Designing a minibinder for a DUF551 domain-containing protein

The target was a DUF551 domain-containing protein from Rhizobiaceae, and the starting design was a 93-residue minibinder. Nothing here was measured in a lab: the structures and the effects on binding are all computational predictions.

Target sequence: MTDSKKIDDGGPAWSPIATADKDADRMLLGIVRNDVLEEVHIGGYRYAINDDEVSCWWSDQADDEVVPTHWAPMIPFAARKAGAQ

Starting design: QLSEELPYPFVIVLEDENGNILEVFLIKSSLDYDRFIRKLKEYGEFDFDTSKFNANGSAEELKKYFSDLIDKFFEQNPDKEYSMTAYQLPPIQ

The predicted pose of the binder on its target:
Amino acid sequence: MTDSKKIDDGGPAWSPIATADKDADRMLLGIVRNDVLEEVHIGGYRYAINDDEVSCWWSDQADDEVVPTHWAPMIPFAARKAGAQ
Amino acid sequence: QLSEELPYPFVIVLEDENGNILEVFLIKSSLDYDRFIRKLKEYGEFDFDTSKFNANGSAEELKKYFSDLIDKFFEQNPDKEYSMTAYQLPPIQ
Repeated sequence: MTDSKKIDDGGPAWSPIATADKDADRMLLGIVRNDVLEEVHIGGYRYAINDDEVSCWWSDQADDEVVPTHWAPMIPFAARKAGAQ
Repeated sequence: QLSEELPYPFVIVLEDENGNILEVFLIKSSLDYDRFIRKLKEYGEFDFDTSKFNANGSAEELKKYFSDLIDKFFEQNPDKEYSMTAYQLPPIQ
């Protein structure tokens, strides 16, 4: 009865953070509160390498830990880079 | 009237030449769009017909609009060494 979610895939979808590949390089990290997408960060999972660090999701623009609820793959519809020929 | 919600969120990422993230623009509404335009002009002036922005546009229309906007920014700022990447995501529900 609820076909629209299964069939209608017009682009990348948000997935629960529990399904994220912690070894992926970069992804879109979403913070959803009360069914509203409130924040989006570029980042990934950061493993601790010292006793004084904790493994966590990391935001590249905030340069700090984030607690995302969802993730999505970075599949752009447009990209431009200066200096590339 | 009031700020109009887009049917889908857009994310535009601005990076410097070394890949450092300068801005992550989350565009969910016409108000977010206005903020995006104002902030982007701090990185380089450009002439783009912003009156053609349609918050009620289709996914394809909005993708083309933002793609054309990005193209214009780089066309008019050839000496800037930025990169810009755009994503469209479905809403959570």

The binder's third strand lay along the target's Phe77 to Ala82, held by backbone hydrogen bonds from binder Tyr82, Met84 and Ala86. Its second helix covered target Phe77 and Arg80, while its first two strands met the target's Leu37 to Ile42 stretch and Gln61. The binder's tail ran past target Pro12, Ala13 and Trp14. A script chose the changes, making each on the running best, which at first was the starting design.

Trial 1. Gln93Asn shortened the binder's last residue, which only grazed target Asp35. Predicted binding stayed about the same. Asn93 made no lasting contact with the target, so the original touch probably contributed little.

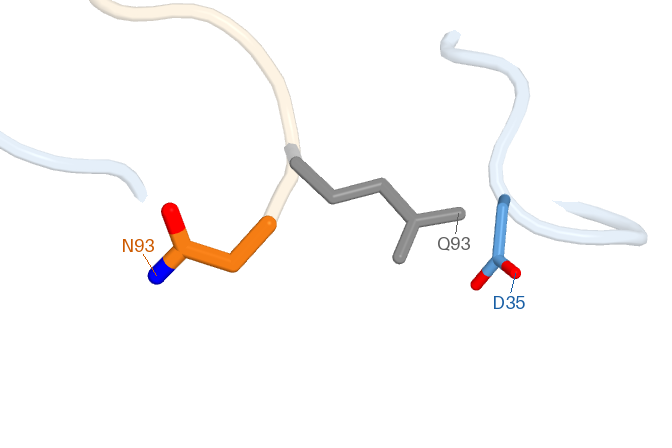
Gln93Asn beside target Asp35, with the old side chain in gray, the new one in orange and target residues in blue. Dashes in these pictures mark polar contacts in a single prediction; some don't hold up in repeat predictions, and the text doesn't count them.

Trial 2. Ser67Ala removed a hydroxyl from the second helix, where the serine brushed target Phe77 and Ala78. The change was predicted to leave binding much as it was. Alanine brushed the same residues, suggesting that the hydroxyl was dispensable.

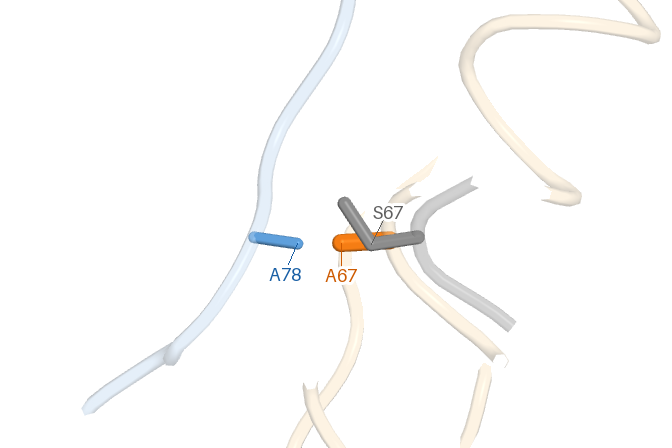
Ser67Ala with target Ala78.

Trial 3. Ser83Val altered a third-strand residue that rested against target Lys81. It made little difference to predicted binding. Valine generally suits strands, but here it simply kept the contact that serine had made.

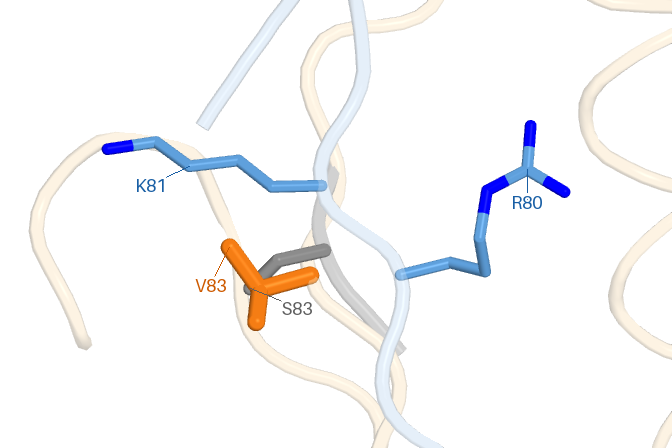
Ser83Val with target Arg80 and Lys81.

Trial 4. Glu81Ile replaced an acidic loop residue that lightly touched target Ala82. The predicted effect was negligible. Isoleucine stayed just as peripheral. Elsewhere, binder Gly19 gained a backbone hydrogen bond to target Arg26, and binder Ser83 lost its contact with target Lys81.

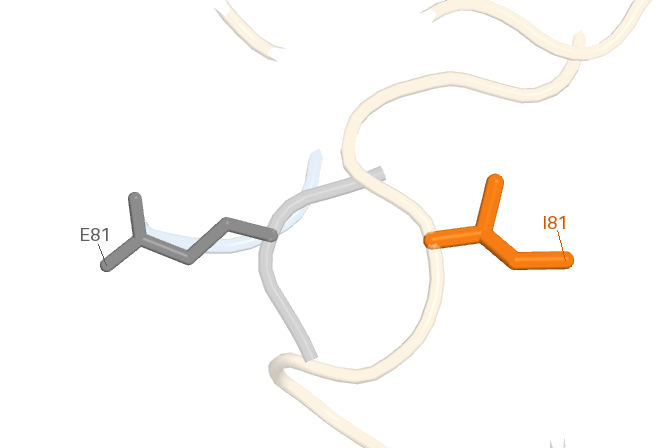
Glu81Ile, with the old binder laid onto the new pose and no target residue near enough to draw.

Trial 5. Glu5Lys reversed a charge in the binder's opening loop, at a position with no consistent target contact. Binding was predicted to hold steady. Lysine found no partner either, which probably explains why the charge mattered so little.

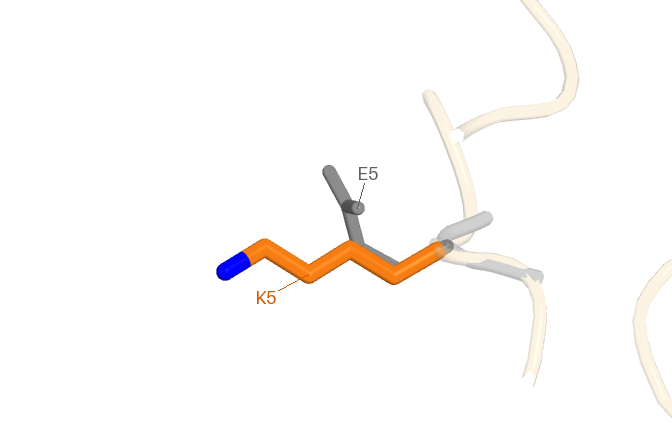
Glu5Lys, with no target residue near enough to draw.

Trial 6. Val11Glu introduced a charge in the first strand, where the valine sat against target Val40. This was predicted to weaken binding greatly. Glu11 only skimmed target Val40 and Ile42, and other contacts disappeared: binder Pro9 with target Leu37, binder Leu26 with target Glu39, and binder Tyr87 with target Leu28. Binder Pro90 did gain a contact with target Trp14. A carboxylate is costly to strip of water, and placing one against this hydrophobic patch probably unsettled the surrounding interface.

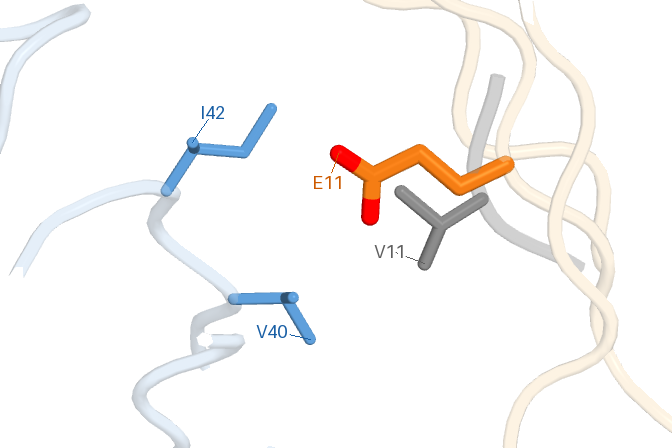
Val11Glu with target Val40 and Ile42.

Trial 7. Gln93Pro returned to the terminal residue and its faint contact with target Asp35. Predicted binding hardly moved. Like asparagine, proline had no regular partner there, which suggests that the very end of the chain did little work.

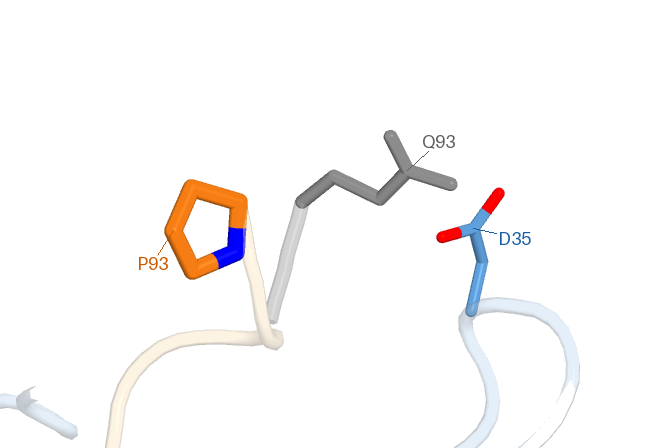
Gln93Pro with target Asp35.

Trial 8. Tyr87Trp enlarged a third-strand aromatic that nestled among target Leu28, Met74, Ile75 and Pro76. The larger ring was predicted to weaken binding. Tryptophan kept Leu28, Met74 and Pro76 but lost Ile75. The site likely fitted the shape of tyrosine better, and extra hydrophobic surface is of little use if it cannot settle into place.

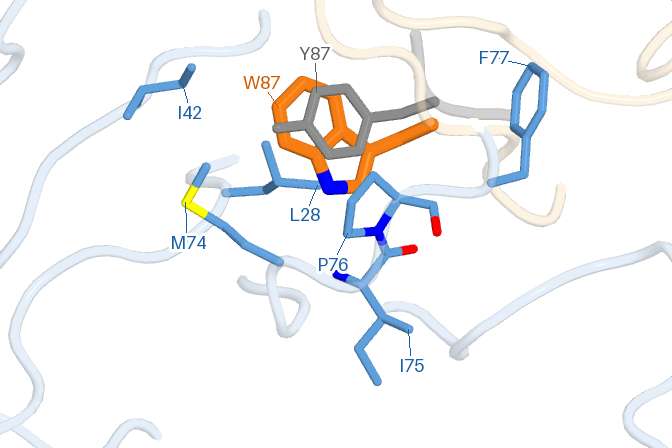
Tyr87Trp among target Leu28, Ile42, Met74, Ile75, Pro76 and Phe77.

Trial 9. Ile21Val trimmed a loop residue that lay against target Ile42, Asp60 and Gln61. No real shift in binding was predicted. Valine reached the same residues, so the smaller branched side chain apparently sufficed.

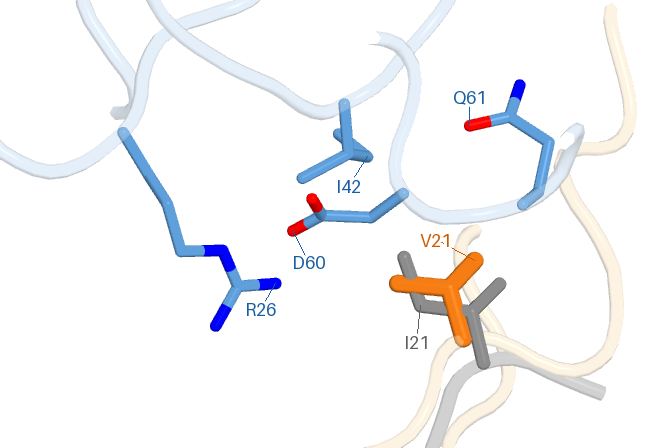
Ile21Val with target Arg26, Ile42, Asp60 and Gln61.

Trial 10. Lys28Glu reversed the charge of a loop residue that hydrogen-bonded to the backbone of target Leu37. The prediction for binding was essentially unchanged. Glutamate gave up that bond and leaned against Leu37 instead. Either the bond was worth little or the new contact made up for it.

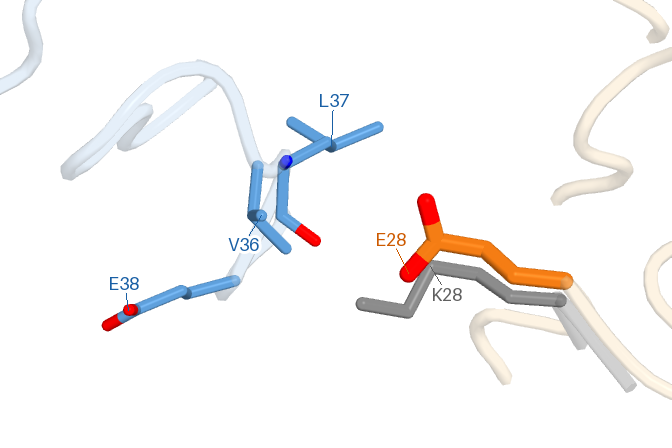
Lys28Glu with target Val36, Leu37 and Glu38.

Trial 11. Gln88Met exchanged an amide for a thioether in the third strand, where the glutamine rested on target Phe77. The change was predicted to strengthen binding, and this design became the running best. Methionine had the same partner, so the contacts alone did not explain the gain. Plausibly, a flexible nonpolar side chain suited the aromatic ring better than an amide that prefers to stay hydrated.

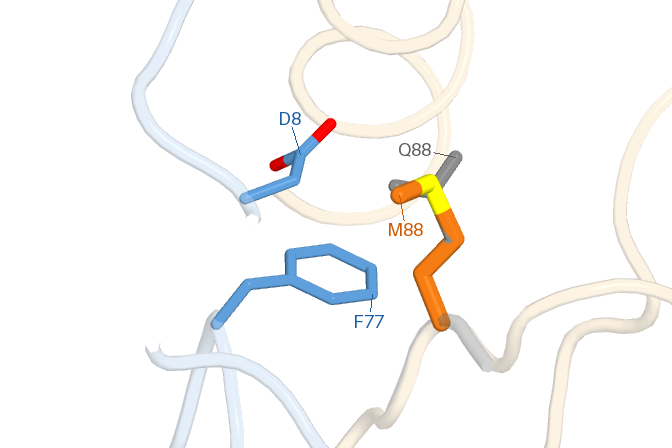
Gln88Met with target Asp8 and Phe77.

Trial 12. Asp71Tyr, made with Met88 now in place, replaced a second-helix residue that formed a salt bridge with target Arg80. Predicted binding remained level with the running best. Tyrosine lay against the arginine instead, an arrangement common for aromatic rings, and this may have offset the lost charge pair.

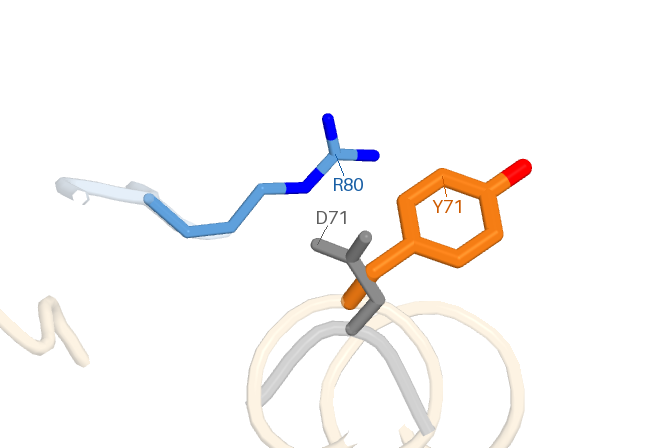
Asp71Tyr with target Arg80.

Trial 13. Ser83Arg put a long, positive side chain where serine met target Lys81. Binding was predicted to be neither stronger nor weaker to any clear degree. Arginine kept the contact despite the like charges. With serine, valine and arginine all tolerated, the position was probably open enough to accommodate quite different side chains.

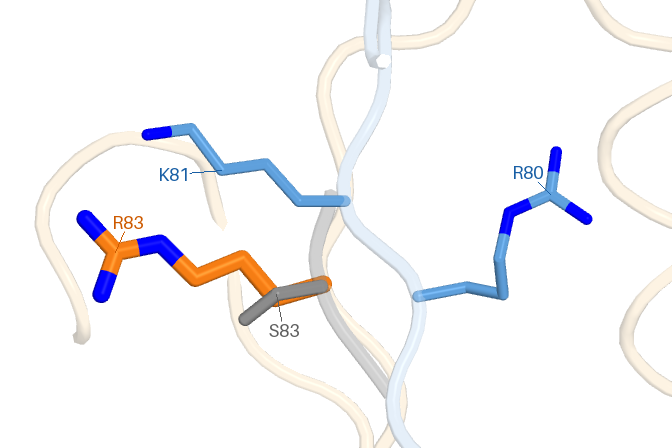
Ser83Arg with target Arg80 and Lys81.

Trial 14. Lys80Leu changed a binder loop residue that just reached target Ala82. The computed effect on binding was minimal. Leucine also made only glancing contact, probably too little to benefit from being hydrophobic. Elsewhere, binder Lys28 stopped leaning on target Leu37.

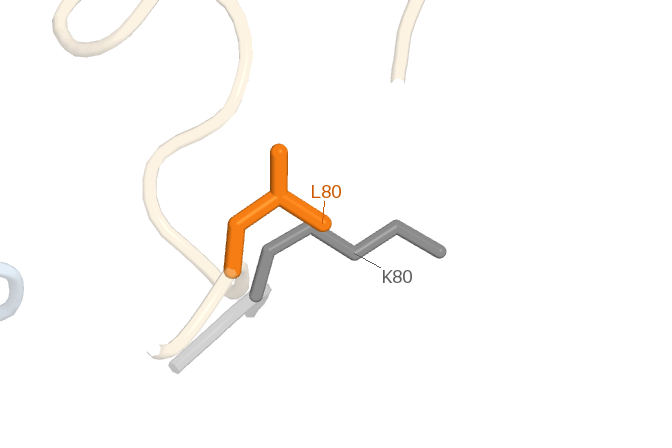
Lys80Leu, with no target residue near enough to draw.

Trial 15. Ser67Thr added a methyl group to the helix residue that brushed target Phe77 and Ala78. Predicted binding was comparable to that of the running best. Threonine sat more firmly against Ala78, but that small contact was apparently not enough to matter.

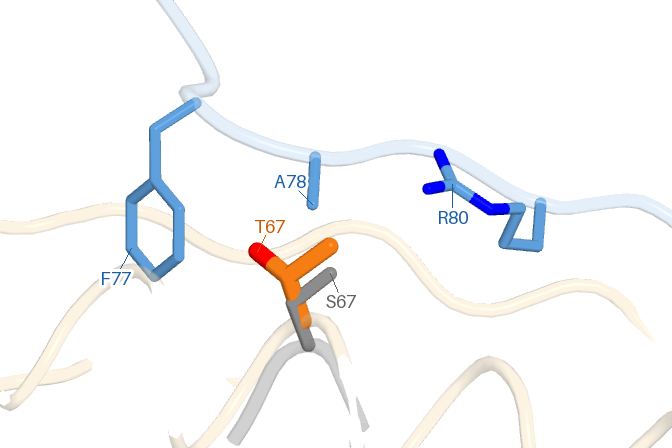
Ser67Thr with target Phe77, Ala78 and Arg80.

Trial 16. Ala59Pro altered a second-helix residue that had no regular contact with the target. It left predicted binding about where it was. Proline made no lasting contact either. It often disrupts helices, but is usually tolerated near their start, which may have applied here.

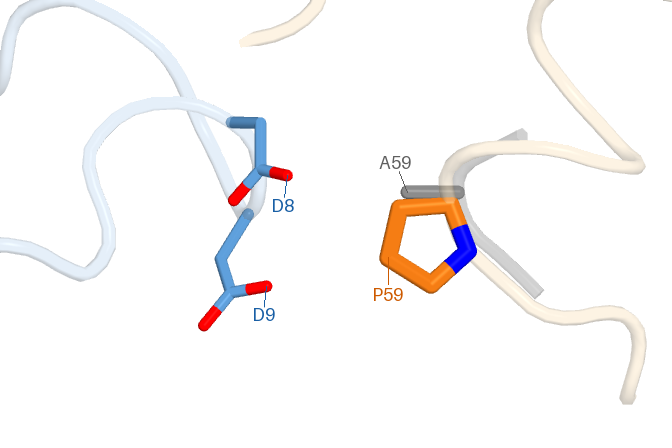
Ala59Pro with target Asp8 and Asp9.

Trial 17. Pro90Lys changed a residue in the binder's tail that rested against target Pro12 and Ala13. It was predicted to strengthen binding, and the design, now carrying Met88 and Lys90, became the running best. Lysine kept those contacts and added one with target Gly10. It also formed backbone-to-backbone hydrogen bonds with Gly10 and Pro12, and a hydrogen bond to the backbone of target Gly11. Binder Tyr8 and Met88 gained contacts with Gly10, as did binder Ile21 with target Asp60. Proline has no backbone NH to donate, so replacing it probably let the tail pair with this target loop. How much depended on lysine itself was unclear, since no other replacement was tried.

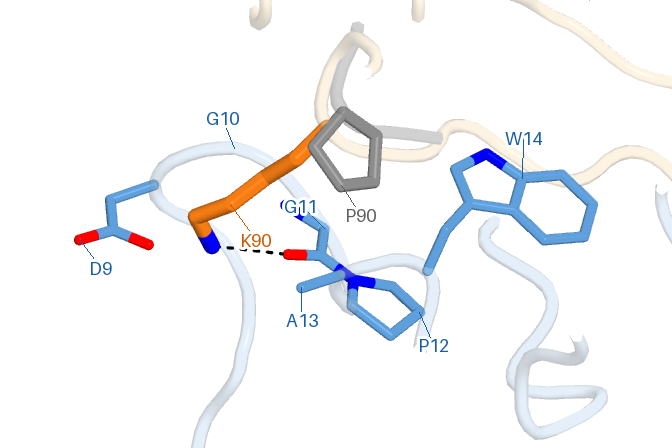
Pro90Lys beside the target stretch from Asp9 to Trp14.

Trial 18. Glu75Gly removed the side chain of a second-helix residue that had no stable target partner. The prediction showed no appreciable change in binding. Glycine had no partner either, and its tendency to loosen helices had no evident cost.

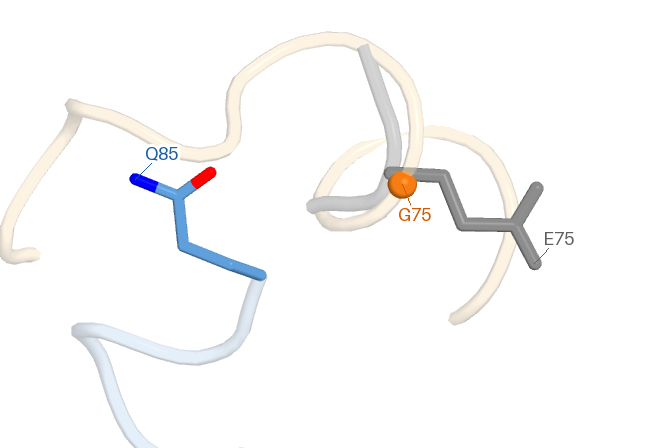
Glu75Gly with target Gln85.

Trial 19. Glu60Lys reversed a charge in the second helix, at another position without a persistent target contact. Binding was predicted to stay much the same. Lysine formed no lasting interaction, and binder Ile21 lost its contact with target Asp60 without an apparent penalty.

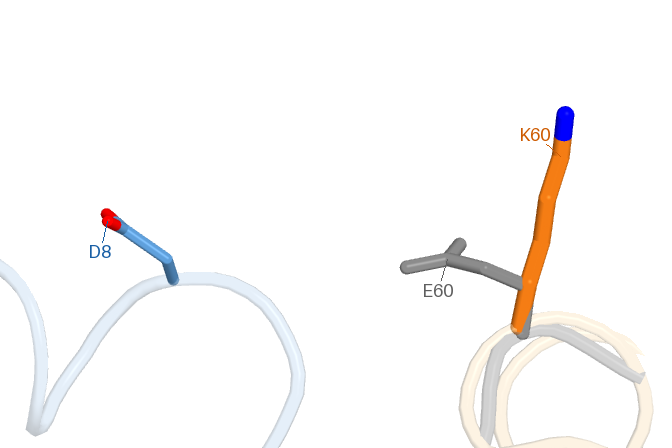
Glu60Lys with target Asp8.

The best design overall came from trial 17 and differed from the start only by Gln88Met and Pro90Lys. It was predicted to bind far more strongly than the starting design, and its interface was modelled with confidence.

Final design: QLSEELPYPFVIVLEDENGNILEVFLIKSSLDYDRFIRKLKEYGEFDFDTSKFNANGSAEELKKYFSDLIDKFFEQNPDKEYSMTAYMLKPIQ

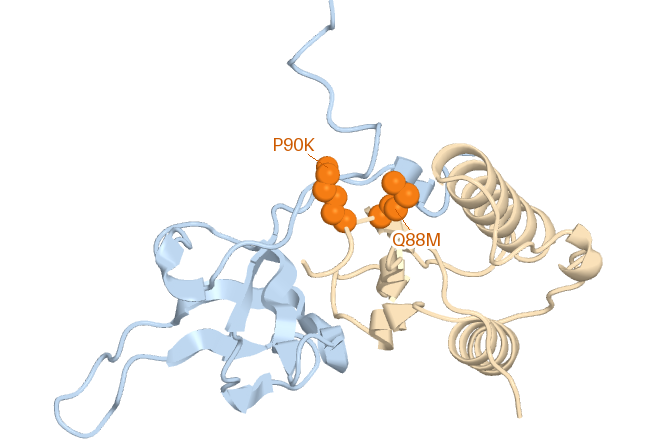
The whole final complex, with the target in pale blue, the binder in pale orange and the side chains that differ from the start as orange spheres.

The predictions favored a binder that combined backbone pairing with well-fitted nonpolar contacts. Binder residues 82, 84 and 86 paired with the target's Phe77 to Ala82 stretch, and position 90 added pairing with the Gly10 to Pro12 loop, where lysine did better than proline. Target Phe77 was surrounded by binder Phe10, Lys63, Phe66, Ala86 and residue 88, where methionine was preferred to glutamine. Binder Leu89 and Ile92 covered target Trp14, though neither was varied.

The predictions also favored keeping a nonpolar valine at binder position 11 against target Val40, and tyrosine at 87 among target Leu28, Met74, Ile75 and Pro76. The changes to avoid were an acidic side chain at 11 and the bulkier tryptophan at 87. Binder positions 21, 28, 67, 71 and 83 accepted the alternatives tried, while changes at or beyond the edge of the interface brought no predicted gain.